# Side-chain swaps in an antibody against a Pirellulaceae protein

The target was a carboxypeptidase regulatory-like domain-containing protein from Pirellulaceae, and the sequence used may represent a single domain of it.

Target sequence: MRLPVQTALSLAFATVFICLTGCSGETMVPVTGVVTLDGKPVSGLEVNFEPTGDVADRATATGYTQEDGSFSLVYPGYKQGAPVGEYIVRIAGAESLDDGTKVRVPAKYNTESELKETVTSSDKEFTFDLESK

The binder was an antibody Fv, made of paired heavy-chain and light-chain variable domains.

Starting design: VH: QITLKESGPTLVKPTQTLTLTCTFSGFSLTEPAFQVSWIRQPPGKALEWLASILLTNKKFYNPSLKSRLTVTKDTSKNQVVLTMTNMDPVDTATYYCARMDEGGFGYWGQGTLVTVSS VL: DIQMTQSPSSLSTSVGDRVTITCRASQDIYKFLAWYQQKPGKAPKLLIYDASSLQSGVASRFSGSGSGTDFTFTISSLQPEDVATYFCQQAYSYLMTFGQGTKLEIK

The predicted pose of the binder on its target:
């Protein structure tokens, strides 16, 4: 007679599941990226990673592009990066740091954003190649 | 060792412009997690945040005072400068510069009392 | 603008007593709240950040709890050197705001 293997697997699975749900917390990773508009870097853009899906205890992380178009996300409380999870990305125009000229970003990258990203320990660097049309 | 120190006039007349300088050491304005803020405290009263400046030169101002405030930085001198126009006796306060650490202001200057009187 | 309402405004109690100060935010600030101690003539000192995390070098009798809008600061056993004014501060927004303060005295 052979005992069913499913009974032993069910107990191990239940134990692991309880531990994972009880040990689950926010995992913060450094998040960086680059934004270009029509192939050119743009400084001073506001990059927002707004959480989607399970949003309990997750806030929006924000970065500002530098002269080379690069950004690093900062989380509320001046924390570097963002929690692992799913996001909608909104990129807002800003004043040029050099002459005060405003840079406009199309609504499809901001108010009507279709940019969806998932932050993981390995997927934490993002490139946004925007077109003004 | 991280330190910050406020410098500038201790007495100004009403309507004058106040300029305060925060000089710091033990960190650089080129560090990616940099934010320096100006905070004031009238004698015996609550702290009031005035302005912040980030590494990216992004600036934030207290909305009730925004038209009177300018914050700038000089990376080569490790300095942050606050300018406040049209000073009034109600602006008499101790002015602090402070660095935002993770979750709070971990480092403060000793503060400088600015008295505004005719 | 996120308003921080601190209670009580003053408190007088005895050495060894438990002290509790509350702070309420006008909107959800998650856990991004700091507590400061300020002695007369000195700059504020950060005691607690992220609602409950103790700053390095701060005595273990100080603690904090809460999230969302309601936060509590506790001194488990009051010491003479704890006479000060205590402030909460939200660090959720770049437009930072402070509570009005709680003046703590010993009877």
């Amino acid at each position: 007679m052979r005992l069913p293997v499913q009974t032993a697997l069910s107990l191990a699975f239940a134990t692991v599941f309880i531990c994972l749900t009880g040990c689950s917390g926010e995992t913060m990773v450094p998040v960086t990226g680059v934004v270009t508009l029509d192939g050119k870097p743009v400084s001073g853009l506001e990059v927002n990673f707004e959480p989607t899906g399970d949003v309990a205890d997750r806030a929006t992380a924000t970065g500002y592009t530098q002269e080379d178009g690069s950004f690093s996300l900062v989380y509320p409380g001046y924390k570097q990066g963002a929690p692992v999870g799913e996001y909608i990305v909104r990129i807002a125009g800003a004043e040029s740091l050099d002459d005060g000229t405003k840079v406009r970003v199309p609504a499809k990258y901001n108010t009507e954003s279709e940019l969806k990203e998932t932050v993981t320990s390995s997927d934490k660097e993002f490139t946004f190649d925007l077109e003004s049309k | 060792q991280i330190t910050l120190k406020e410098s500038g006039p201790t007495l100004v007349k009403p309507t004058q412009t106040l300029t305060l300088t925060c000089t710091f050491s033990g960190f650089s304005l080129t560090e990616p997690a940099f934010q320096v803020s100006w905070i004031r405290q009238p004698p015996g009263k609550a702290l009031e945040w005035l302005a912040s400046i980030l590494l990216t030169n992004k600036k934030f101002y207290n909305p009730s005072l925004k038209s009177r405030l300018t914050v700038t930085k000089d990376t080569s001198k490790n300095q942050v400068v606050l300018t406040m126009t049209n000073m009034d006796p109600v602006d008499t306060a101790t002015y602090y510069c402070a660095r935002m650490d993770e979750g709070g202001f971990g480092y403060w200057g000793q503060g400088t009392l600015v008295t505004v009187s005719s | 603008d996120i308003q921080m309402t601190q209670s009580p405004s003053s408190l007088s109690t005895s050495v060894g007593d438990r002290v509790t100060i509350t702070c309420r935010a006008s909107q959800d600030i998650y856990k991004f709240l700091a507590w400061y101690q300020q002695k007369p003539g000195k700059a504020p000192k950060l005691l607690i950040y992220d609602a409950s995390s103790l700053q390095s070098g701060v005595a273990s009798r100080f603690s904090g709890s809460g999230s969302g809008t309601d936060f509590t600061f506790t001194i488990s056993s009051l010491q003479p050197e704890d006479v000060a004014t205590y402030f909460c501060q939200q660090a959720y927004s770049y437009l930072m705001t402070f509570g009005q303060g709680t003046k703590l005295e010993i009877k």

Residues are numbered sequentially along each chain, without an antibody numbering scheme. Every structure and outcome described here was computed, and none was measured.

The site consisted mostly of target loops. Along the stretch from target Y75 to Q80, the backbone of G77 hydrogen-bonded to the backbones of heavy-chain G103 and light-chain A91. Target Y78 lay against the heavy chain, and target K79 formed a salt bridge with light-chain D50. Elsewhere, the light chain met the target's D57 to A59 loop, while the binder's CDR-H2 loop gathered around Y64 on a target strand.

Each step made one swap in the parent, meaning the best design up to that point, and was judged against it.

## 1. Heavy-chain A33->T

Heavy-chain A33, in CDR-H1, rested against target Q80 and hydrogen-bonded through its backbone to target Y78. Carrying A33->T, the binder formed a predicted interaction that roughly matched the parent's, and the swap was not kept.

Threonine still met Q80, but the backbone bond to Y78 was gone. The position apparently had room for a small branched side chain without profiting from it.

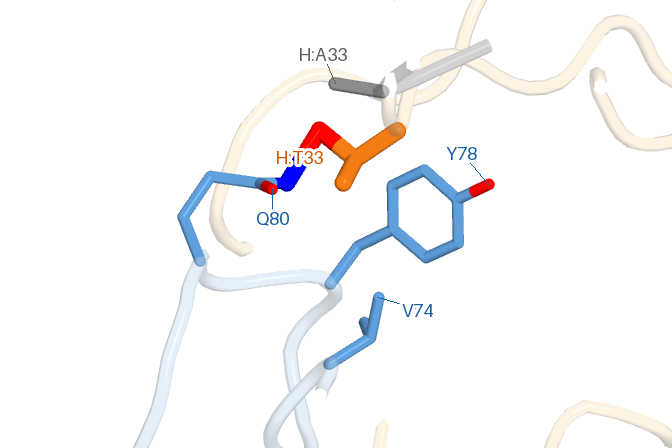
Heavy-chain A33->T, with the old side chain in gray, the new one in orange, and target V74, Y78 and Q80 in blue. Each close-up shows one of several predicted models, with close polar atoms joined by dashes; some don't hold up in repeat predictions, and the text doesn't count them.

## 2. Heavy-chain A33->G

This swap removed the methyl group from the same alanine, beside target Y78 and Q80. The predicted call on A33->G was no real change in binding, so alanine stayed.

Glycine only grazed those residues, and neighbouring heavy-chain F34 also lost its backbone hydrogen bond to Y78. Together with the threonine result, this suggested that these CDR-H1 bonds contributed little overall.

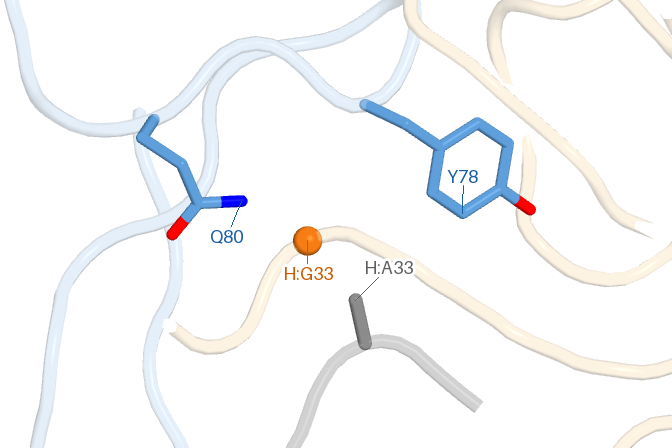
Heavy-chain A33->G beside target Y78 and Q80.

## 3. Light-chain Y30->R

Light-chain Y30, in CDR-L1, leaned against target D57 and A59. In the prediction, Y30->R appeared to have little effect on binding, and the parent stood.

Arginine replaced those contacts with a hydrogen bond to the backbone of target R58. A positive charge might seem a natural partner for D57, but no salt bridge was modelled. The new bond may simply have offset the lost packing.

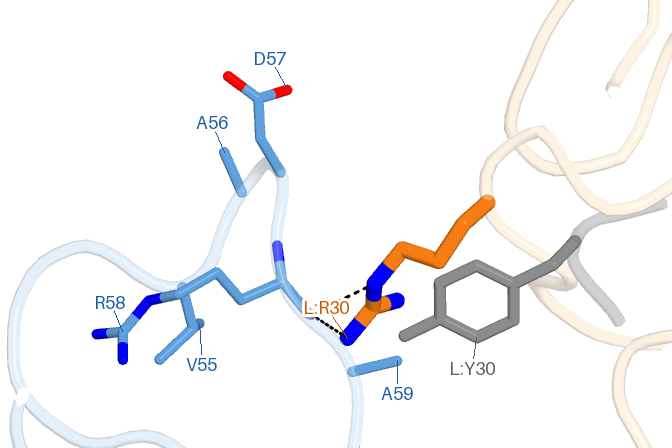
Light-chain Y30->R beside the target segment from V55 to A59.

## 4. Light-chain Y30->L

The same tyrosine, lying against target D57 and A59, was next exchanged for a smaller, nonpolar residue. The Y30->L variant was predicted to bind far better and became the parent.

Leucine touched D57 and gained no new partner, so the contacts alone did not explain so large a change. One possibility is that this spot favored a side chain with no polar group to strip of water. Even charged target residues offer carbon atoms for such a side chain to rest on.

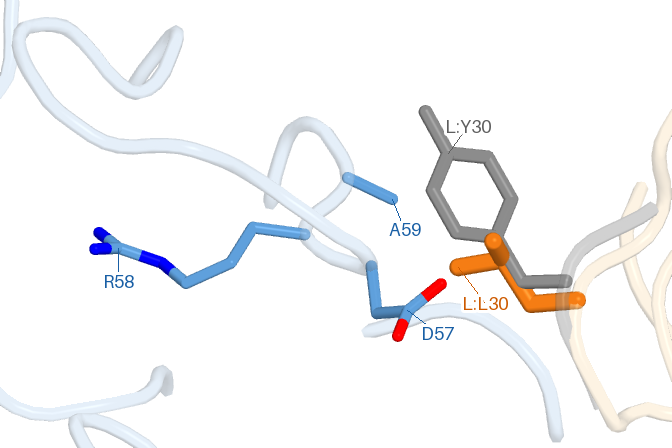
Light-chain Y30->L with target D57, R58 and A59.

## 5. Light-chain L30->N

Light-chain L30, in contact with target D57, was changed to asparagine, which has a similar size but ends in an amide. With L30->N, the modelled complex seemed far more loosely bound, and leucine was retained.

The variant could not be placed reliably on the target, so its contacts could not be interpreted. The comparison nevertheless suggested that leucine's advantage lay in its nonpolar character more than its size.

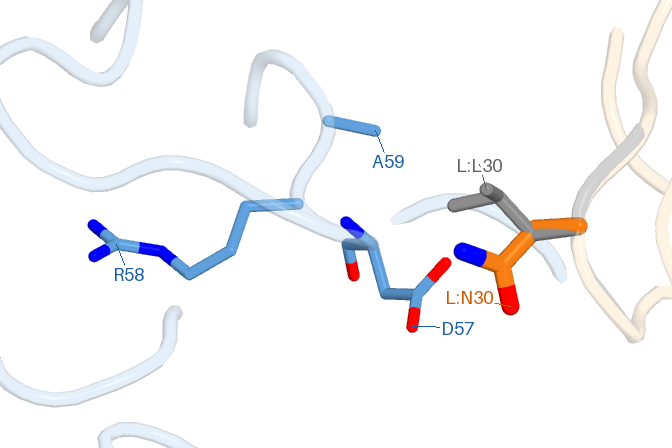
Light-chain L30->N, overlaid on the parent's pose, with target D57, R58 and A59.

## 6. Heavy-chain M100->P

Heavy-chain M100, in CDR-H3, lay against target Y78. Carrying M100->P, the binder was predicted to interact more strongly than the parent did, and this swap was carried forward.

Proline also touched Y78, but the tyrosine's surroundings changed. Heavy-chain F105 and light-chain A91 now pressed against it, and light-chain Q89 formed a hydrogen bond to it. In exchange, Y78 lost its bonds to the backbones of heavy-chain A33 and F34 and its contact with heavy-chain Q35. The compact, rigid proline probably let Y78 settle more favorably between the two chains, an effect visible only by looking beyond the swapped residue.

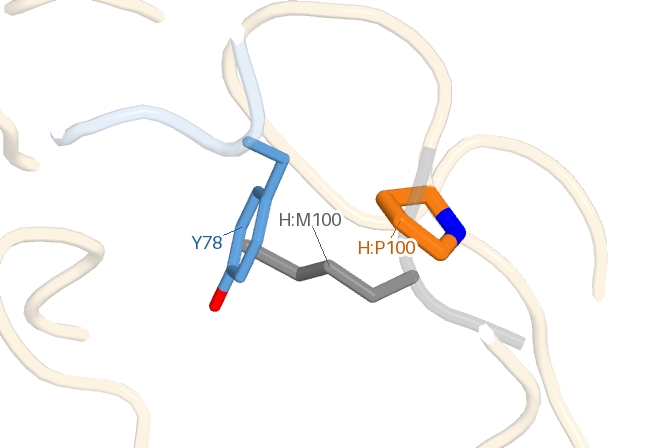
Heavy-chain M100->P next to target Y78.

## 7. Light-chain L30->F

In the new parent, light-chain L30 touched target D57 and A59. For L30->F, the predicted call was essentially unchanged binding, so leucine remained.

Phenylalanine reached target R58 as well, to no evident benefit. It matched leucine here, whereas tyrosine had fallen far short, which pointed to tyrosine's hydroxyl as a likelier liability than its ring. That inference is tentative, because the comparisons used different parents.

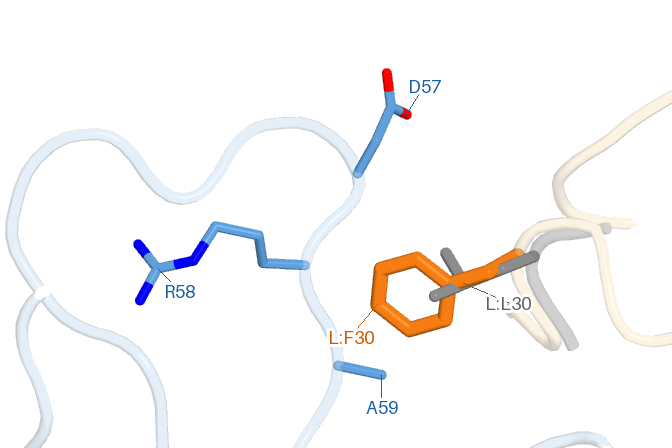
Light-chain L30->F alongside target D57, R58 and A59.

## 8. Light-chain Y92->V

Light-chain Y92, in CDR-L3, sat against target P76. Y92->V appeared to leave predicted binding about where it was and was not adopted.

Valine scarcely reached P76, and light-chain F32 lost contact with target G77. Aromatic rings often pair well with proline, but this particular pairing seemed dispensable.

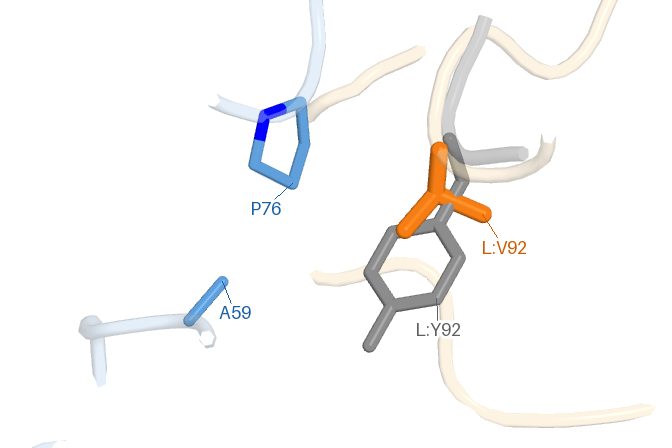
Light-chain Y92->V near target A59 and P76.

## 9. Light-chain F32->L

Light-chain F32, in CDR-L1, spanned target Y75, P76 and G77. The F32->L variant brought neither gain nor loss in computed binding, and the parent was unchanged.

Leucine touched only P76. Light-chain Y92 slipped away from P76 and heavy-chain T56 from target Q66, while heavy-chain Q35 regained target Y78. The contacts did not clearly explain the even result, though a nonpolar residue against P76 may have been enough.

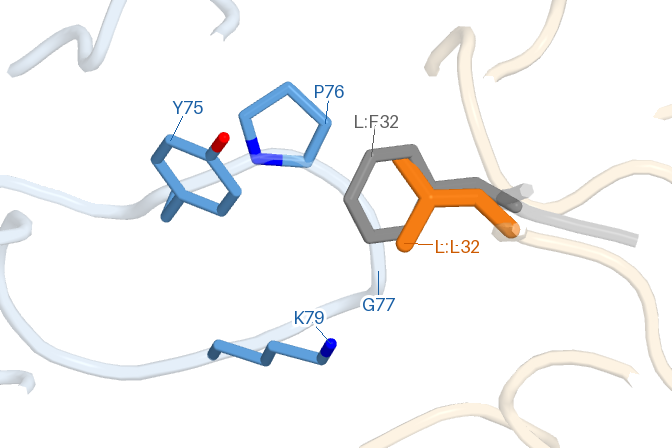
Light-chain F32->L with target Y75, P76, G77 and K79.

## 10. Heavy-chain F105->L

Heavy-chain F105, in CDR-H3, helped line the pocket around target Y78. With F105->L, the predicted complex seemed about as tightly bound, so phenylalanine stayed.

Leucine maintained the contact, and heavy-chain Q35 and light-chain M96 also closed in on Y78. The pocket apparently did not need an aromatic ring here, perhaps because neighbours made up for the missing bulk.

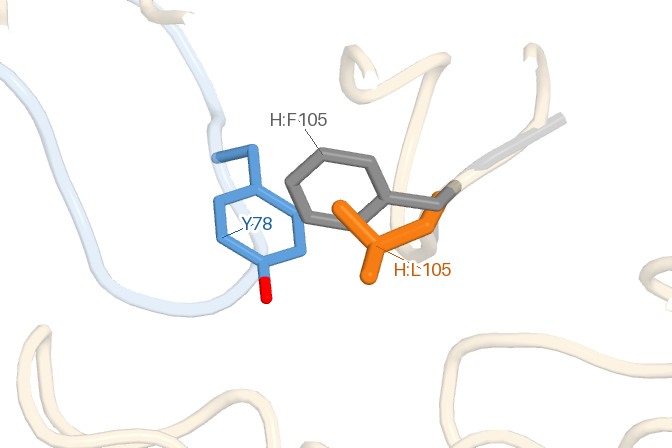
Heavy-chain F105->L beside target Y78.

## 11. Heavy-chain L55->W

Heavy-chain L55, in CDR-H2, made only glancing contact with target Q66. Carrying L55->W, the binder formed a stronger predicted interaction with the target and became the parent.

Tryptophan reached target V74, and heavy-chain Q35 again met target Y78. The large indole ring probably helped by covering a nonpolar patch beyond leucine's reach. The Q35 contact was a less likely cause, since it had also appeared in steps 9 and 10 without a gain.

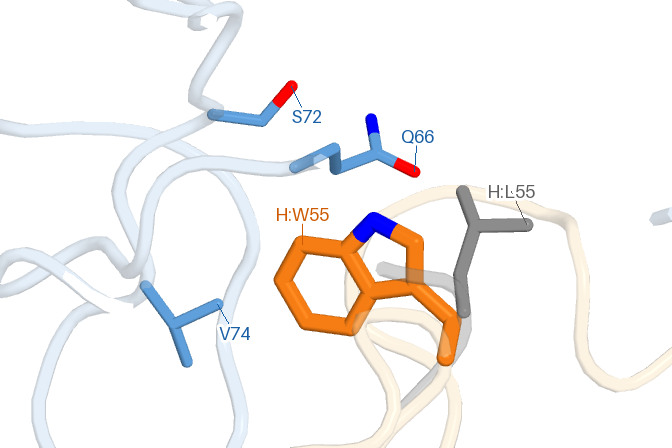
Heavy-chain L55->W with target Q66, S72 and V74.

## 12. Heavy-chain K58->M

Heavy-chain K58, also in CDR-H2, lay against target Y64. The predicted call on K58->M was reduced binding, and lysine was kept.

Methionine preserved the Y64 contact and added target A94 and S96, while light-chain F32 lost its contact with target K79. Touching more residues was therefore no guarantee of improvement. Lysine's charged tip may have suited the tyrosine ring or the nearby acidic surface, although the contacts did not establish this.

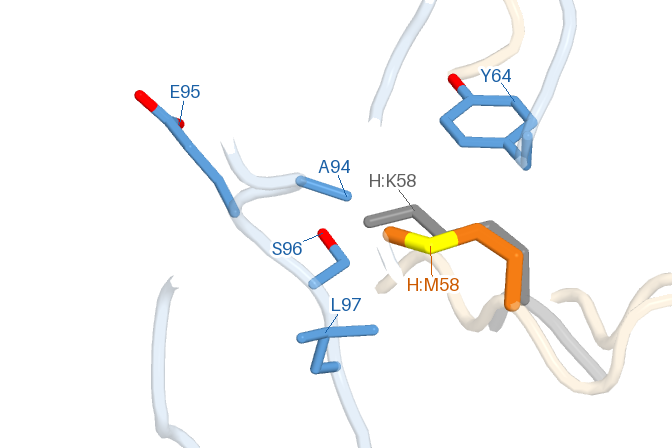
Heavy-chain K58->M with target Y64 and the target segment from A94 to L97.

## 13. Heavy-chain K58->V

The same lysine beside target Y64 was then replaced with a short, branched residue. K58->V appeared to impair predicted binding and was set aside.

Valine still touched Y64, but heavy-chain L54 and T56 no longer did, and heavy-chain Q35 lost target Y78. Branching close to the backbone may have disturbed the fit of CDR-H2. Both replacements also removed the positive charge, consistent with a role for that charge.

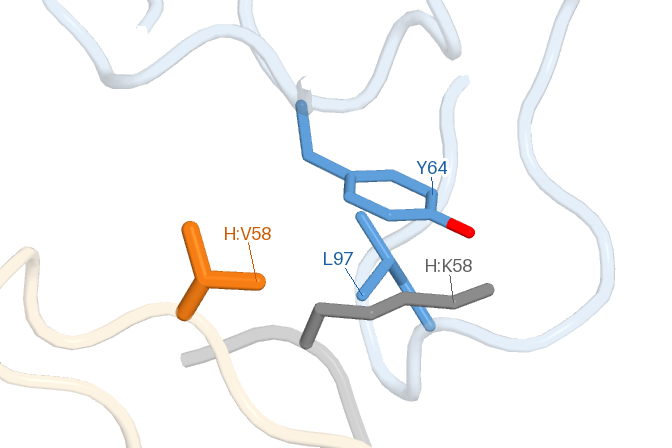
Heavy-chain K58->V near target Y64 and L97.

## 14. Heavy-chain D101->E

Heavy-chain D101, in CDR-H3, just brushed target G77 and Y78. The D101->E variant was predicted to bind about as well as the parent, so aspartate remained.

Glutamate was equally peripheral. Light-chain K31 came near the like-charged target K79, and light-chain F32 lost contact with that target lysine, with no evident net cost. Lengthening an acid that hardly engaged the target probably mattered little.

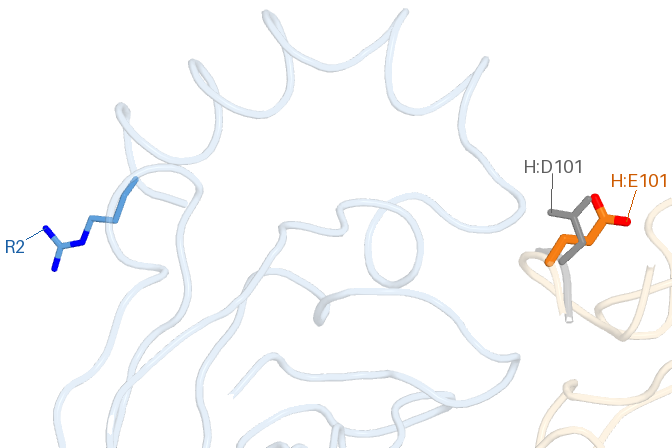
Heavy-chain D101->E with target R2.

## The best design and what the target favored

The best design came from step 11 and combined light-chain Y30->L with heavy-chain M100->P and L55->W. It was predicted to bind far better than the starting design, and its interface was modelled with confidence.

Final design: VH: QITLKESGPTLVKPTQTLTLTCTFSGFSLTEPAFQVSWIRQPPGKALEWLASILWTNKKFYNPSLKSRLTVTKDTSKNQVVLTMTNMDPVDTATYYCARPDEGGFGYWGQGTLVTVSS VL: DIQMTQSPSSLSTSVGDRVTITCRASQDILKFLAWYQQKPGKAPKLLIYDASSLQSGVASRFSGSGSGTDFTFTISSLQPEDVATYFCQQAYSYLMTFGQGTKLEIK

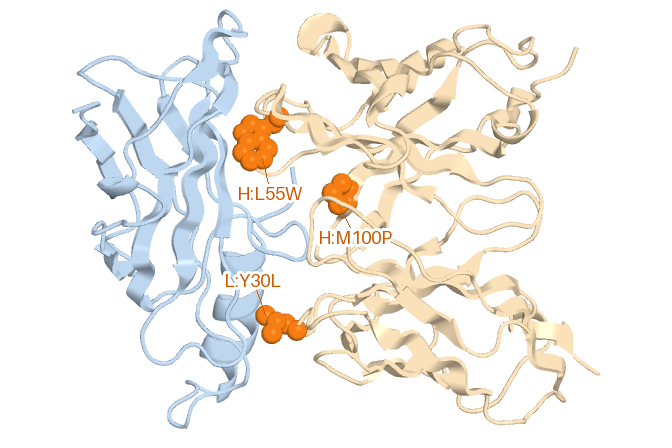
The whole final complex, with the target in pale blue, the binder in pale orange, and side chains that differ from the start as orange spheres.

The predictions favored enclosing target Y78 between the chains, with proline at heavy-chain 100, phenylalanine or leucine at heavy-chain 105, and a hydrogen bond from light-chain Q89. Beside this pocket, heavy-chain G103 and light-chain A91 held the backbone of target G77, and light-chain D50 paired with target K79. Those polar partners were never swapped, so their individual worth remained untested.

On the flanks, the predictions favored leucine or phenylalanine at light-chain 30 against target D57 to A59, and tryptophan at heavy-chain 55 against target V74. They also favored lysine at heavy-chain 58, which joined heavy-chain L54, T56 and F60 around target Y64. Heavy-chain 33 and 101 and light-chain 32 and 92 tolerated the single swaps tried. The choices to avoid, by these predictions, were polar or charged groups at light-chain 30 and nonpolar replacements for heavy-chain K58.